# Side-chain changes in a minibinder against a deazaflavin-dependent oxidoreductase

The target is a nitroreductase family deazaflavin-dependent oxidoreductase from a Chloroflexota bacterium.

Target sequence: MPVNPTVMKLFSRTHTFWYRVSGGLVGSWIGTPVGLLTTTGRKSGRKYTTPLQPIIDGDNVVFIASNAGHKVHPQWWLNLKANPEATVQIKRDVRQMLAEEATGEERERLWQKAVDQYAGYANYQKTADREIPVVVMKPA

Its binding site spans a largely hydrophobic N-terminal helix, a strand with neighbouring polar loops, and a tyrosine-rich patch. The binder, a helical protein of 94 residues, meets it mainly through helices 1 and 4.

Starting binder sequence: GPREMAKAIKAELLAVLEYFFKLLREELPQDKAKAYEDFVRKSPAYDFFLASLNELVKESEDPEKAARALKYAAKYLQDIILTVLGQREEADEE

Predicted complex (target, then binder):
């Protein structure tokens, strides 16, 4: 497990609290498995594991570089632009994958798929001064 | 009733975010925990989260609109938490 122990602790404790106060609802309708994306730091060369919401598209895993709607790109996307090799883990399935930015009709299709899964992406795009990258992880 | 239930759910989701901030303050240096809280409060996701919670209460007597508002609020909250955890993981690249 390449994930920082503190990150795992924060994630686990927050999820457990949310589960308890919601009466168990967290796991029933927002419980899409978290994807763990491991990228190579573009400055340090170190491995960083980032928890993200995945969109499954056939053999591909798609991530939206929305950064909670902030105008700057997330670090994991900047890392992937420098080195597209990455590991993606969903549940117990760990895969070596290569990053590609979706463009044109493929981007449109995947953007709509992401918005169908989480309409918040469309709201982020309305307020962003940047086109939000749609990042496709393909089997290596 | 529906309105009281919606207000309770709003309070619960707000409590989740406050609990997350509490954990950040416990696990990180004070200046870094503060910076992540500020990042969240300035994010569009946070604004949309609060708006969704207000919509949940406002539309509490319409089950379809209330369910949709709740789904959005929960998803914004999840996105906020995951985004901060990713930044915490990648802080050394800056």

All structures and outcomes here are computed predictions, unconfirmed by experiment. Each mutant alters the binder and is compared with the working design, the best so far. Its changes are carried forward only if it scores above that design.

## 1. p.Phe20Tyr/p.Phe48Asp

With p.Phe20Tyr/p.Phe48Asp, the modelled interaction gets far weaker. In the working design, Phe20 in helix 1 rests on target Thr14, and Phe48 in helix 3 lies against target Asn123, Tyr124 and Thr127. The mutant cannot be placed reliably. Burying a new hydroxyl or charge may be costly, but the two effects cannot be separated.

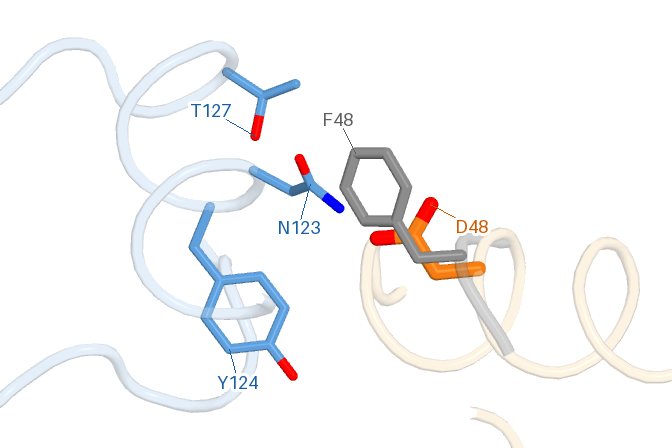
Binder p.Phe48Asp beside target Asn123, Tyr124 and Thr127, with the old side chain gray, the new one orange and target residues blue. Throughout, dashed lines are the polar contacts of just the one model drawn; the text goes by what most predictions agree on, which may be fewer bonds.

## 2. p.Glu27Asp/p.Ser43Asp

The p.Glu27Asp/p.Ser43Asp mutant scores far below the working design. Glu27 in helix 1 forms a salt bridge with target Lys9, and loop residue Ser43 touches target His70. Shortening the first might strain the bridge, and charging the second might disturb its fit, but the mutant's position is too uncertain to tell.

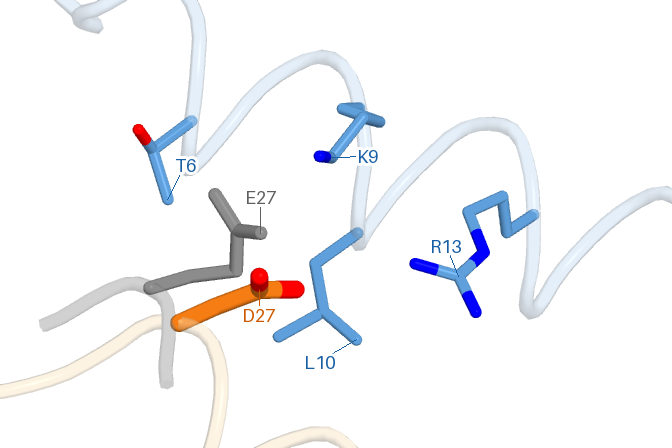
Binder p.Glu27Asp near target Lys9, Leu10 and Arg13.

## 3. p.Glu12Val

The change p.Glu12Val leaves predicted binding about the same. Glutamate in helix 1 leans on target Val21, while valine touches both Val21 and Ser22. A hydrophobic partner for that target valine brings no evident advantage, and Glu12 stays.

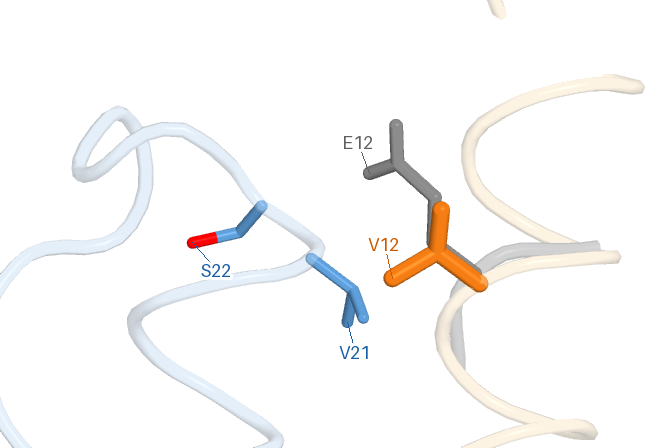
Binder p.Glu12Val beside target Val21 and Ser22.

## 4. p.Val16Ala

The p.Val16Ala mutant scores about level with the working design. Valine in helix 1 meets target Phe17 and Trp18, whereas alanine reaches only Phe17. Binder Tyr19 also loses some packing, while binder Glu26 gains a salt bridge to target Arg13, which may compensate.

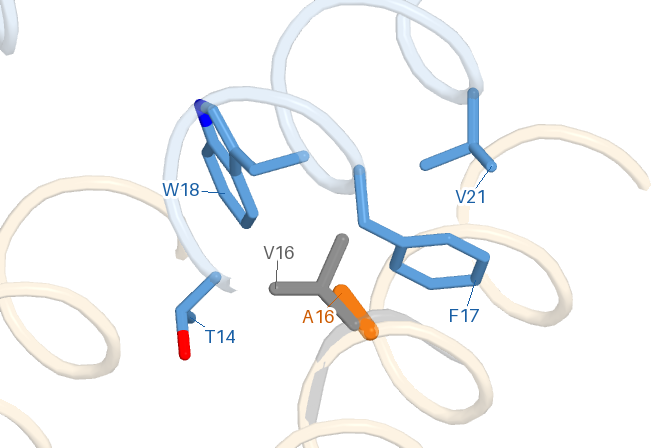
Binder p.Val16Ala facing target Phe17 and Trp18.

## 5. p.Gly86Phe

With p.Gly86Phe, the design is expected to be a weaker binder. Glycine in helix 4 only grazes target Thr50 and Pro51. The new ring presses on target Val7 and Pro51, but binder Phe39 loses its backbone hydrogen bond to target His70. Making room for the ring may shift the binder unfavorably.

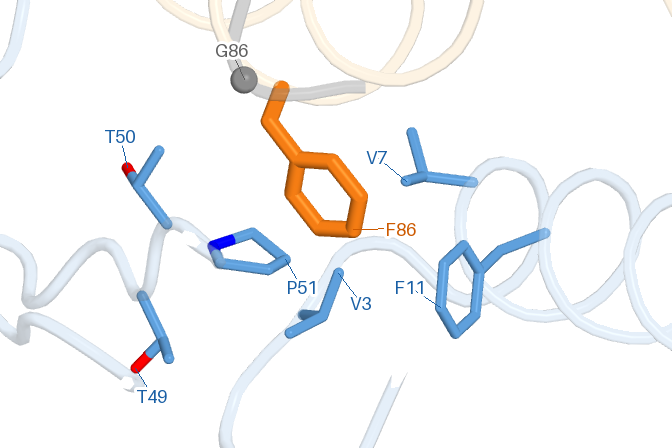
Binder p.Gly86Phe among target Val7, Thr50 and Pro51.

## 6. p.Glu93Tyr

The modelled interaction is essentially unchanged by p.Glu93Tyr. Glutamate at the end of helix 4 hydrogen-bonds to the target backbone from Arg42 to Ser44, and to the Ser44 and Tyr48 side chains. Tyrosine instead lies against target Arg46 and Tyr48. The polar network appears replaceable, perhaps because water competes for the same groups.

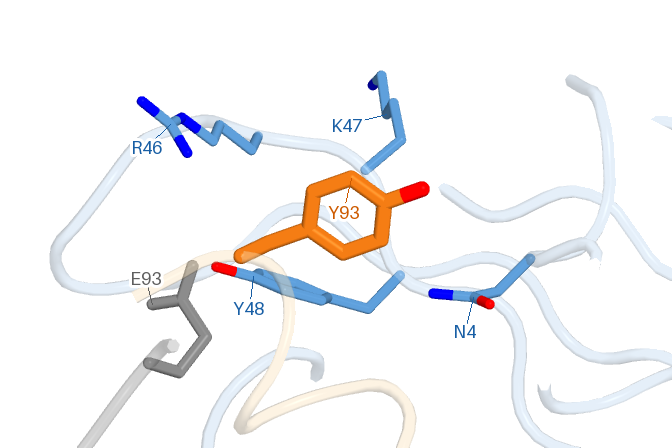
Binder p.Glu93Tyr near target Arg46 and Tyr48, with the old binder overlaid on the new pose.

## 7. p.Asp79Lys/p.Glu89Tyr

The pair p.Asp79Lys/p.Glu89Tyr makes the modelled interaction far weaker. In helix 4, Asp79 hydrogen-bonds to target Tyr124, and Glu89 to the backbone of target Thr49. No dependable arrangement emerges for the mutant. Losing either carboxylate could matter, as could the reversed charge at position 79.

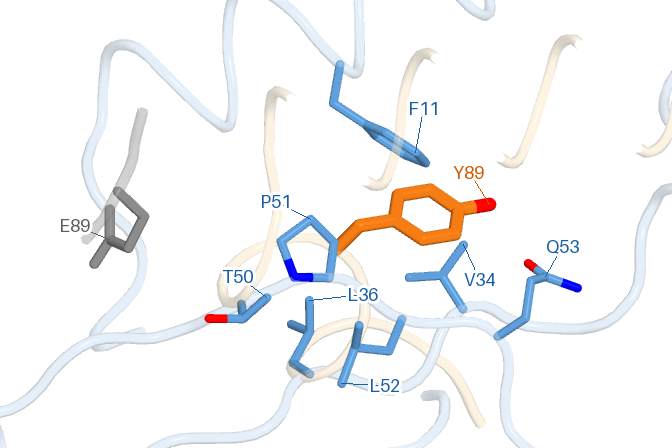
Binder p.Glu89Tyr, overlaid on the earlier design's pose, with target Phe11, Thr50, Pro51 and Leu52.

## 8. p.Glu90Asn

The p.Glu90Asn mutant scores above the working design and replaces it. Both side chains, in helix 4, contact target Tyr48 and Gln75 and hydrogen-bond to Thr50. Asparagine trades a bond to the backbone of target Trp76 for one to Asn79. A shorter, neutral amide that both donates and accepts hydrogen bonds may suit this polar pocket better.

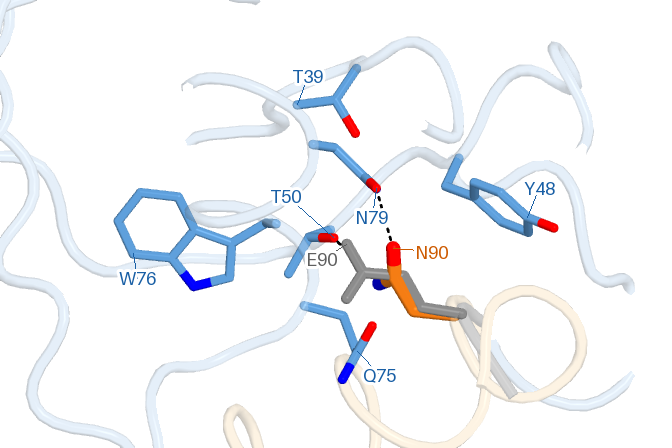
Binder p.Glu90Asn among target Thr50, Gln75, Trp76 and Asn79.

## 9. p.Tyr72Asn/p.Arg88Val

With p.Tyr72Asn/p.Arg88Val, the modelled interaction gets stronger, and both helix 4 changes are kept. Tyr72 touches target Ala119, whereas Asn72 has no stable partner. Valine preserves arginine's contact with target Val7, plausibly a better match for that nonpolar surface, though neither change can be credited alone.

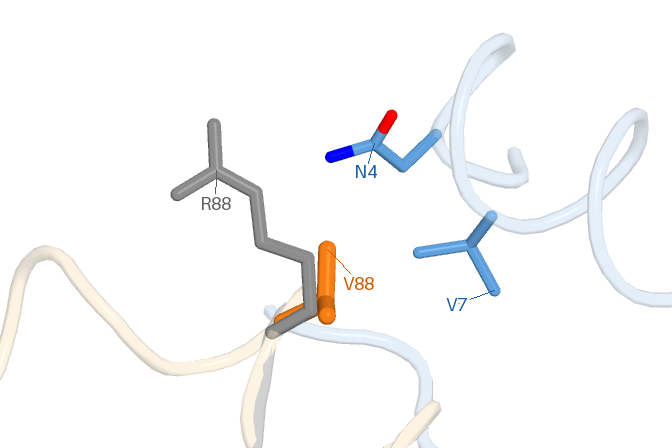
Binder p.Arg88Val beside target Asn4 and Val7.

## 10. p.Glu12Ala/p.Leu82Ile

The p.Glu12Ala/p.Leu82Ile mutant is expected to be a weaker binder. Ala12 hardly reaches target Val21. In helix 4, Ile82 keeps target Pro51 and gains Leu52, but loses leucine's contacts with Phe11 and Gln53. Branching nearer the backbone may limit its reach, although the alanine could also contribute.

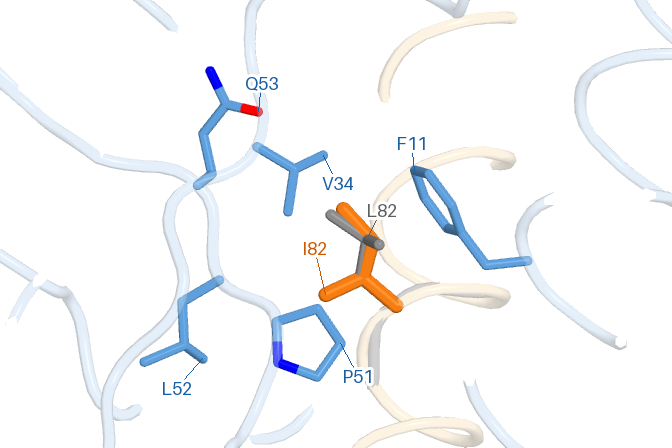
Binder p.Leu82Ile among target Phe11, Pro51, Leu52 and Gln53.

## 11. p.Asp79Tyr

With p.Asp79Tyr, the mutant scores far below the working design. Tyrosine contacts target Gln53, Tyr118 and Tyr121, but gives up aspartate's packing and hydrogen bond with target Tyr124. This suggests that the site needs a compact hydrogen-bond acceptor, which also fits the lysine result in mutant 7.

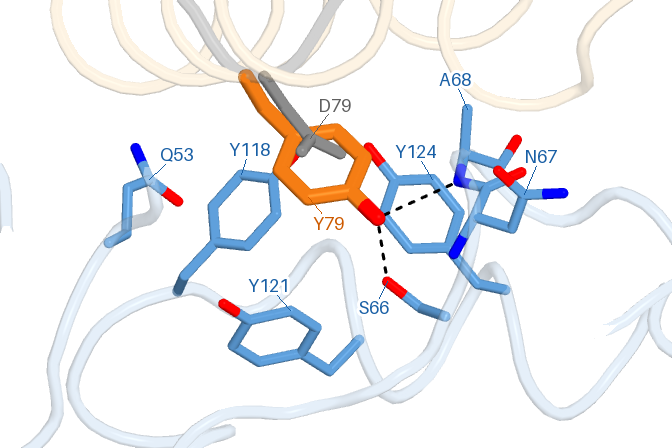
Binder p.Asp79Tyr among target Gln53, Tyr118, Tyr121 and Tyr124.

## 12. p.Tyr76Ala

The p.Tyr76Ala mutant is expected to be a stronger binder and becomes the working design. Tyrosine in helix 4 touches target Tyr118, Gly120 and Tyr124 and hydrogen-bonds to Asn123. Alanine retains only Tyr118, but binder Phe48 now settles against target Tyr118, Ala119 and Gly120. Trimming one side chain seems to let a neighbour fit better.

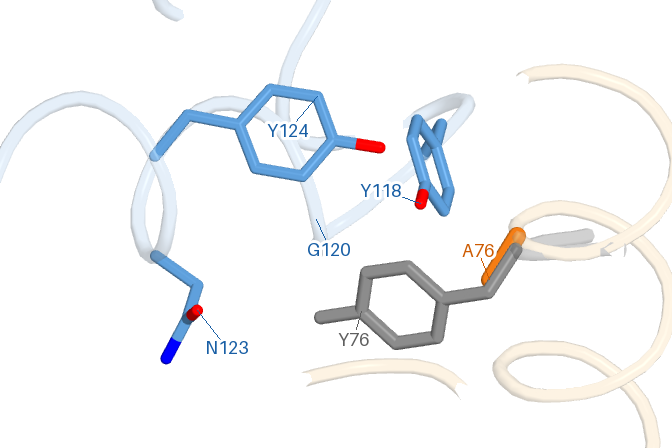
Binder p.Tyr76Ala beside target Tyr118, Gly120, Asn123 and Tyr124.

## 13. p.Glu94Tyr

Predicted binding holds steady with p.Glu94Tyr. The binder's terminal glutamate only brushes target Lys43 and Gln75, and tyrosine merely skims Lys43. The position is probably too peripheral for this swap to matter.

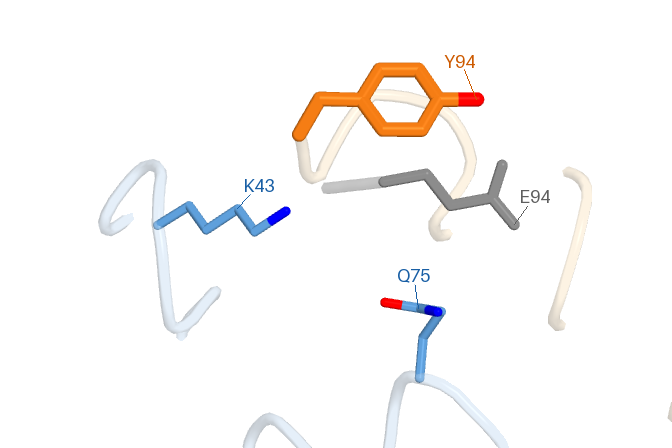
Binder p.Glu94Tyr near target Lys43 and Gln75.

## 14. p.Asn72Ile/p.Leu82Tyr

The p.Asn72Ile/p.Leu82Tyr mutant scores on a par with the working design. Position 72 stays marginal to the interface. Tyr82 keeps leucine's current contacts with target Phe11, Pro51 and Leu52 and adds Val34 and Gln53. Unlike isoleucine at 82, it still reaches Phe11, which may explain why it is tolerated.

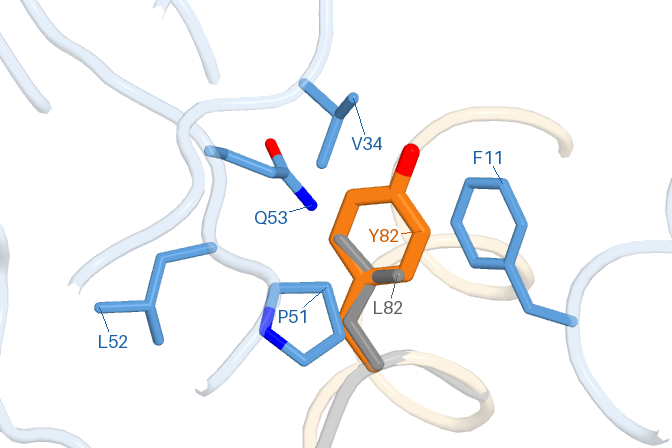
Binder p.Leu82Tyr among target Phe11, Val34, Pro51, Leu52 and Gln53.

## 15. p.Phe48His

With p.Phe48His, the modelled interaction stays about as strong. Histidine keeps phenylalanine's packing against target Tyr118 and Gly120, loses Ala119, and meets Asn123 through a hydrogen bond. A flat ring, which the aspartate in mutant 1 lacks, may be what this patch needs.

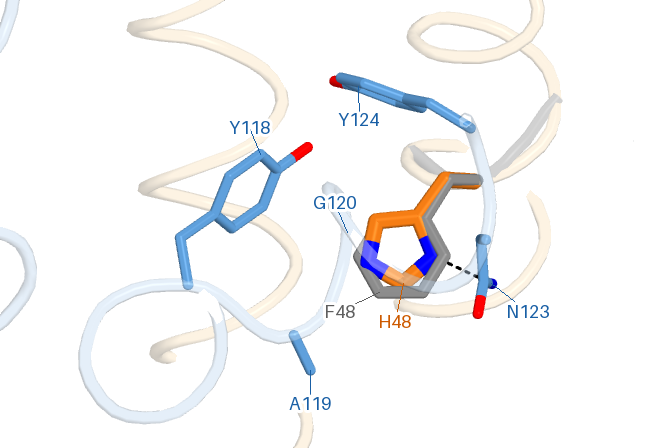
Binder p.Phe48His beside target Tyr118, Gly120 and Asn123.

## 16. p.Lys42Asn

The change p.Lys42Asn has little effect on predicted binding. Both side chains in helix 2 make only glancing contact with target His70. Binder Phe39 gains a contact with target Ala68, without evident benefit.

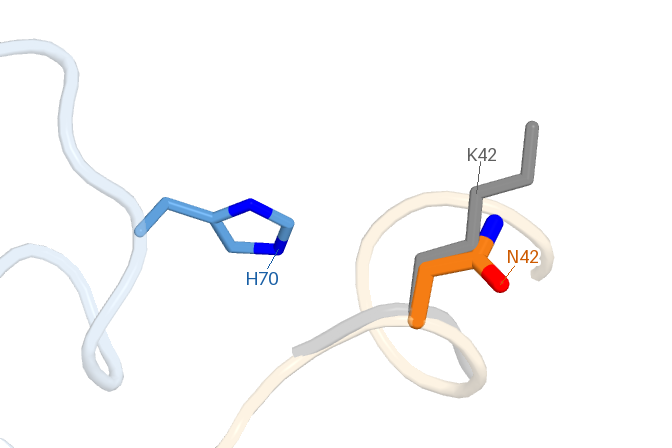
Binder p.Lys42Asn near target His70.

## 17. p.Glu27Trp/p.Lys75Leu

The p.Glu27Trp/p.Lys75Leu mutant is expected to bind about as well as the working design. Trp27 still lies against target Lys9 and Leu10, without the salt bridge. Leu75 in helix 4 keeps target Ile30 and Tyr118 but loses lysine's hydrogen bond to the Gln117 backbone. Neither polar link looks essential, so a lost bridge alone is unlikely to explain mutant 2.

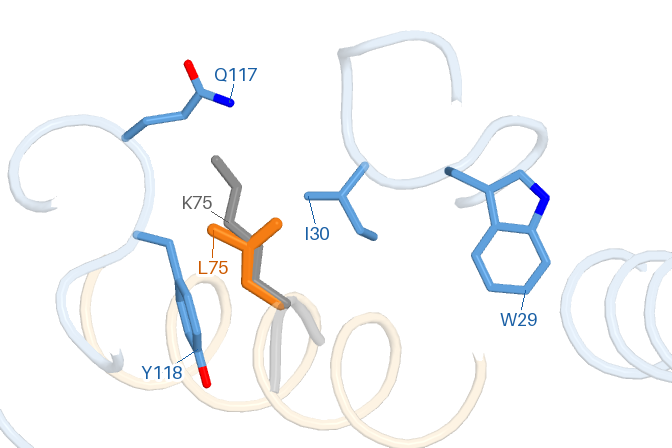
Binder p.Lys75Leu among target Trp29, Ile30, Gln117 and Tyr118.

## 18. p.Ala45Glu

The modelled interaction gets weaker with p.Ala45Glu. Like alanine, glutamate in helix 3 forms a backbone hydrogen bond with target Ala68. It adds hydrogen bonds to target Tyr118 and Tyr124, but binder Asp79 loses its hold on both tyrosines. The new carboxylate appears to displace a more valuable one.

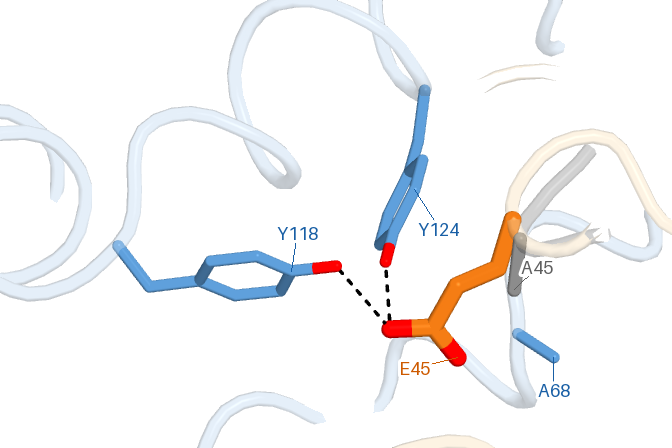
Binder p.Ala45Glu beside target Ala68, Tyr118 and Tyr124.

## 19. p.Lys75Leu

On its own, p.Lys75Leu scores about the same as the working design. Leucine stays against target Tyr118 but loses lysine's contact with Ile30 and its bond to the Gln117 backbone. The contacts do not explain why these losses cost so little.

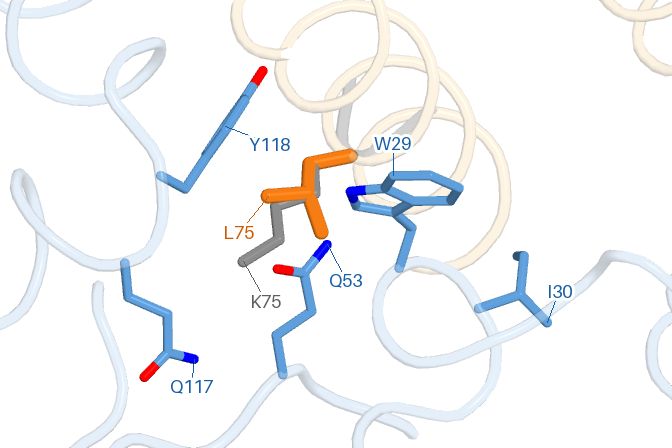
Binder p.Lys75Leu near target Ile30, Gln53, Gln117 and Tyr118.

## What the target wants from a binder

The best design carries p.Tyr72Asn/p.Tyr76Ala/p.Arg88Val/p.Glu90Asn. It scores far above the start, and its interface is predicted with confidence.

Final binder sequence: GPREMAKAIKAELLAVLEYFFKLLREELPQDKAKAYEDFVRKSPAYDFFLASLNELVKESEDPEKAARALKNAAKALQDIILTVLGQVENADEE

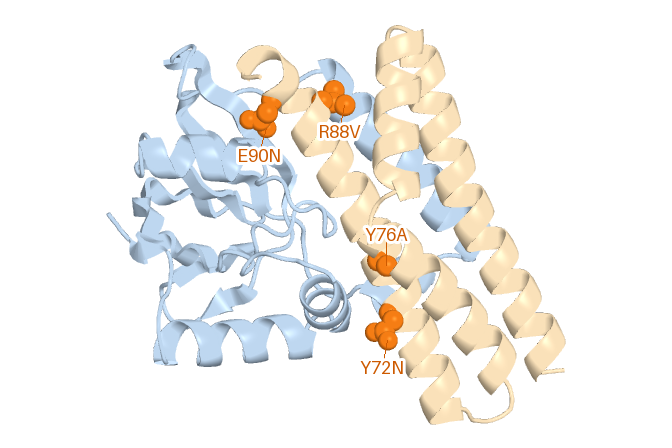
The final complex, with the target pale blue, the binder pale orange and side chains that differ from the start as orange spheres.

In the modelled complex, binder helix 1 covers the target's N-terminal helix, while helix 4 runs from the tyrosine patch to the polar loops. At that patch, the predictions favor a compact acceptor, binder Asp79, bonded to target Tyr124. Around it they favor small alanines at binder positions 45 and 76 and a ring at 48.

Further along helix 4, they favor leucine or tyrosine at 82, reaching target Phe11, and a neutral amide at 90, between target Thr50 and Asn79. Binder Asn72 and Val88 are supported only as a pair. Binder positions 12, 16, 42, 75, 93 and 94 each tolerate the single change tried.

The predictions argue against bulky rings at binder positions 79 and 86, a competing acid at 45, and the paired changes that put aspartate at 48 or at 27 and 43. Overall, they favor side chains that leave room for their neighbours' interactions over those that add contacts at a neighbour's expense.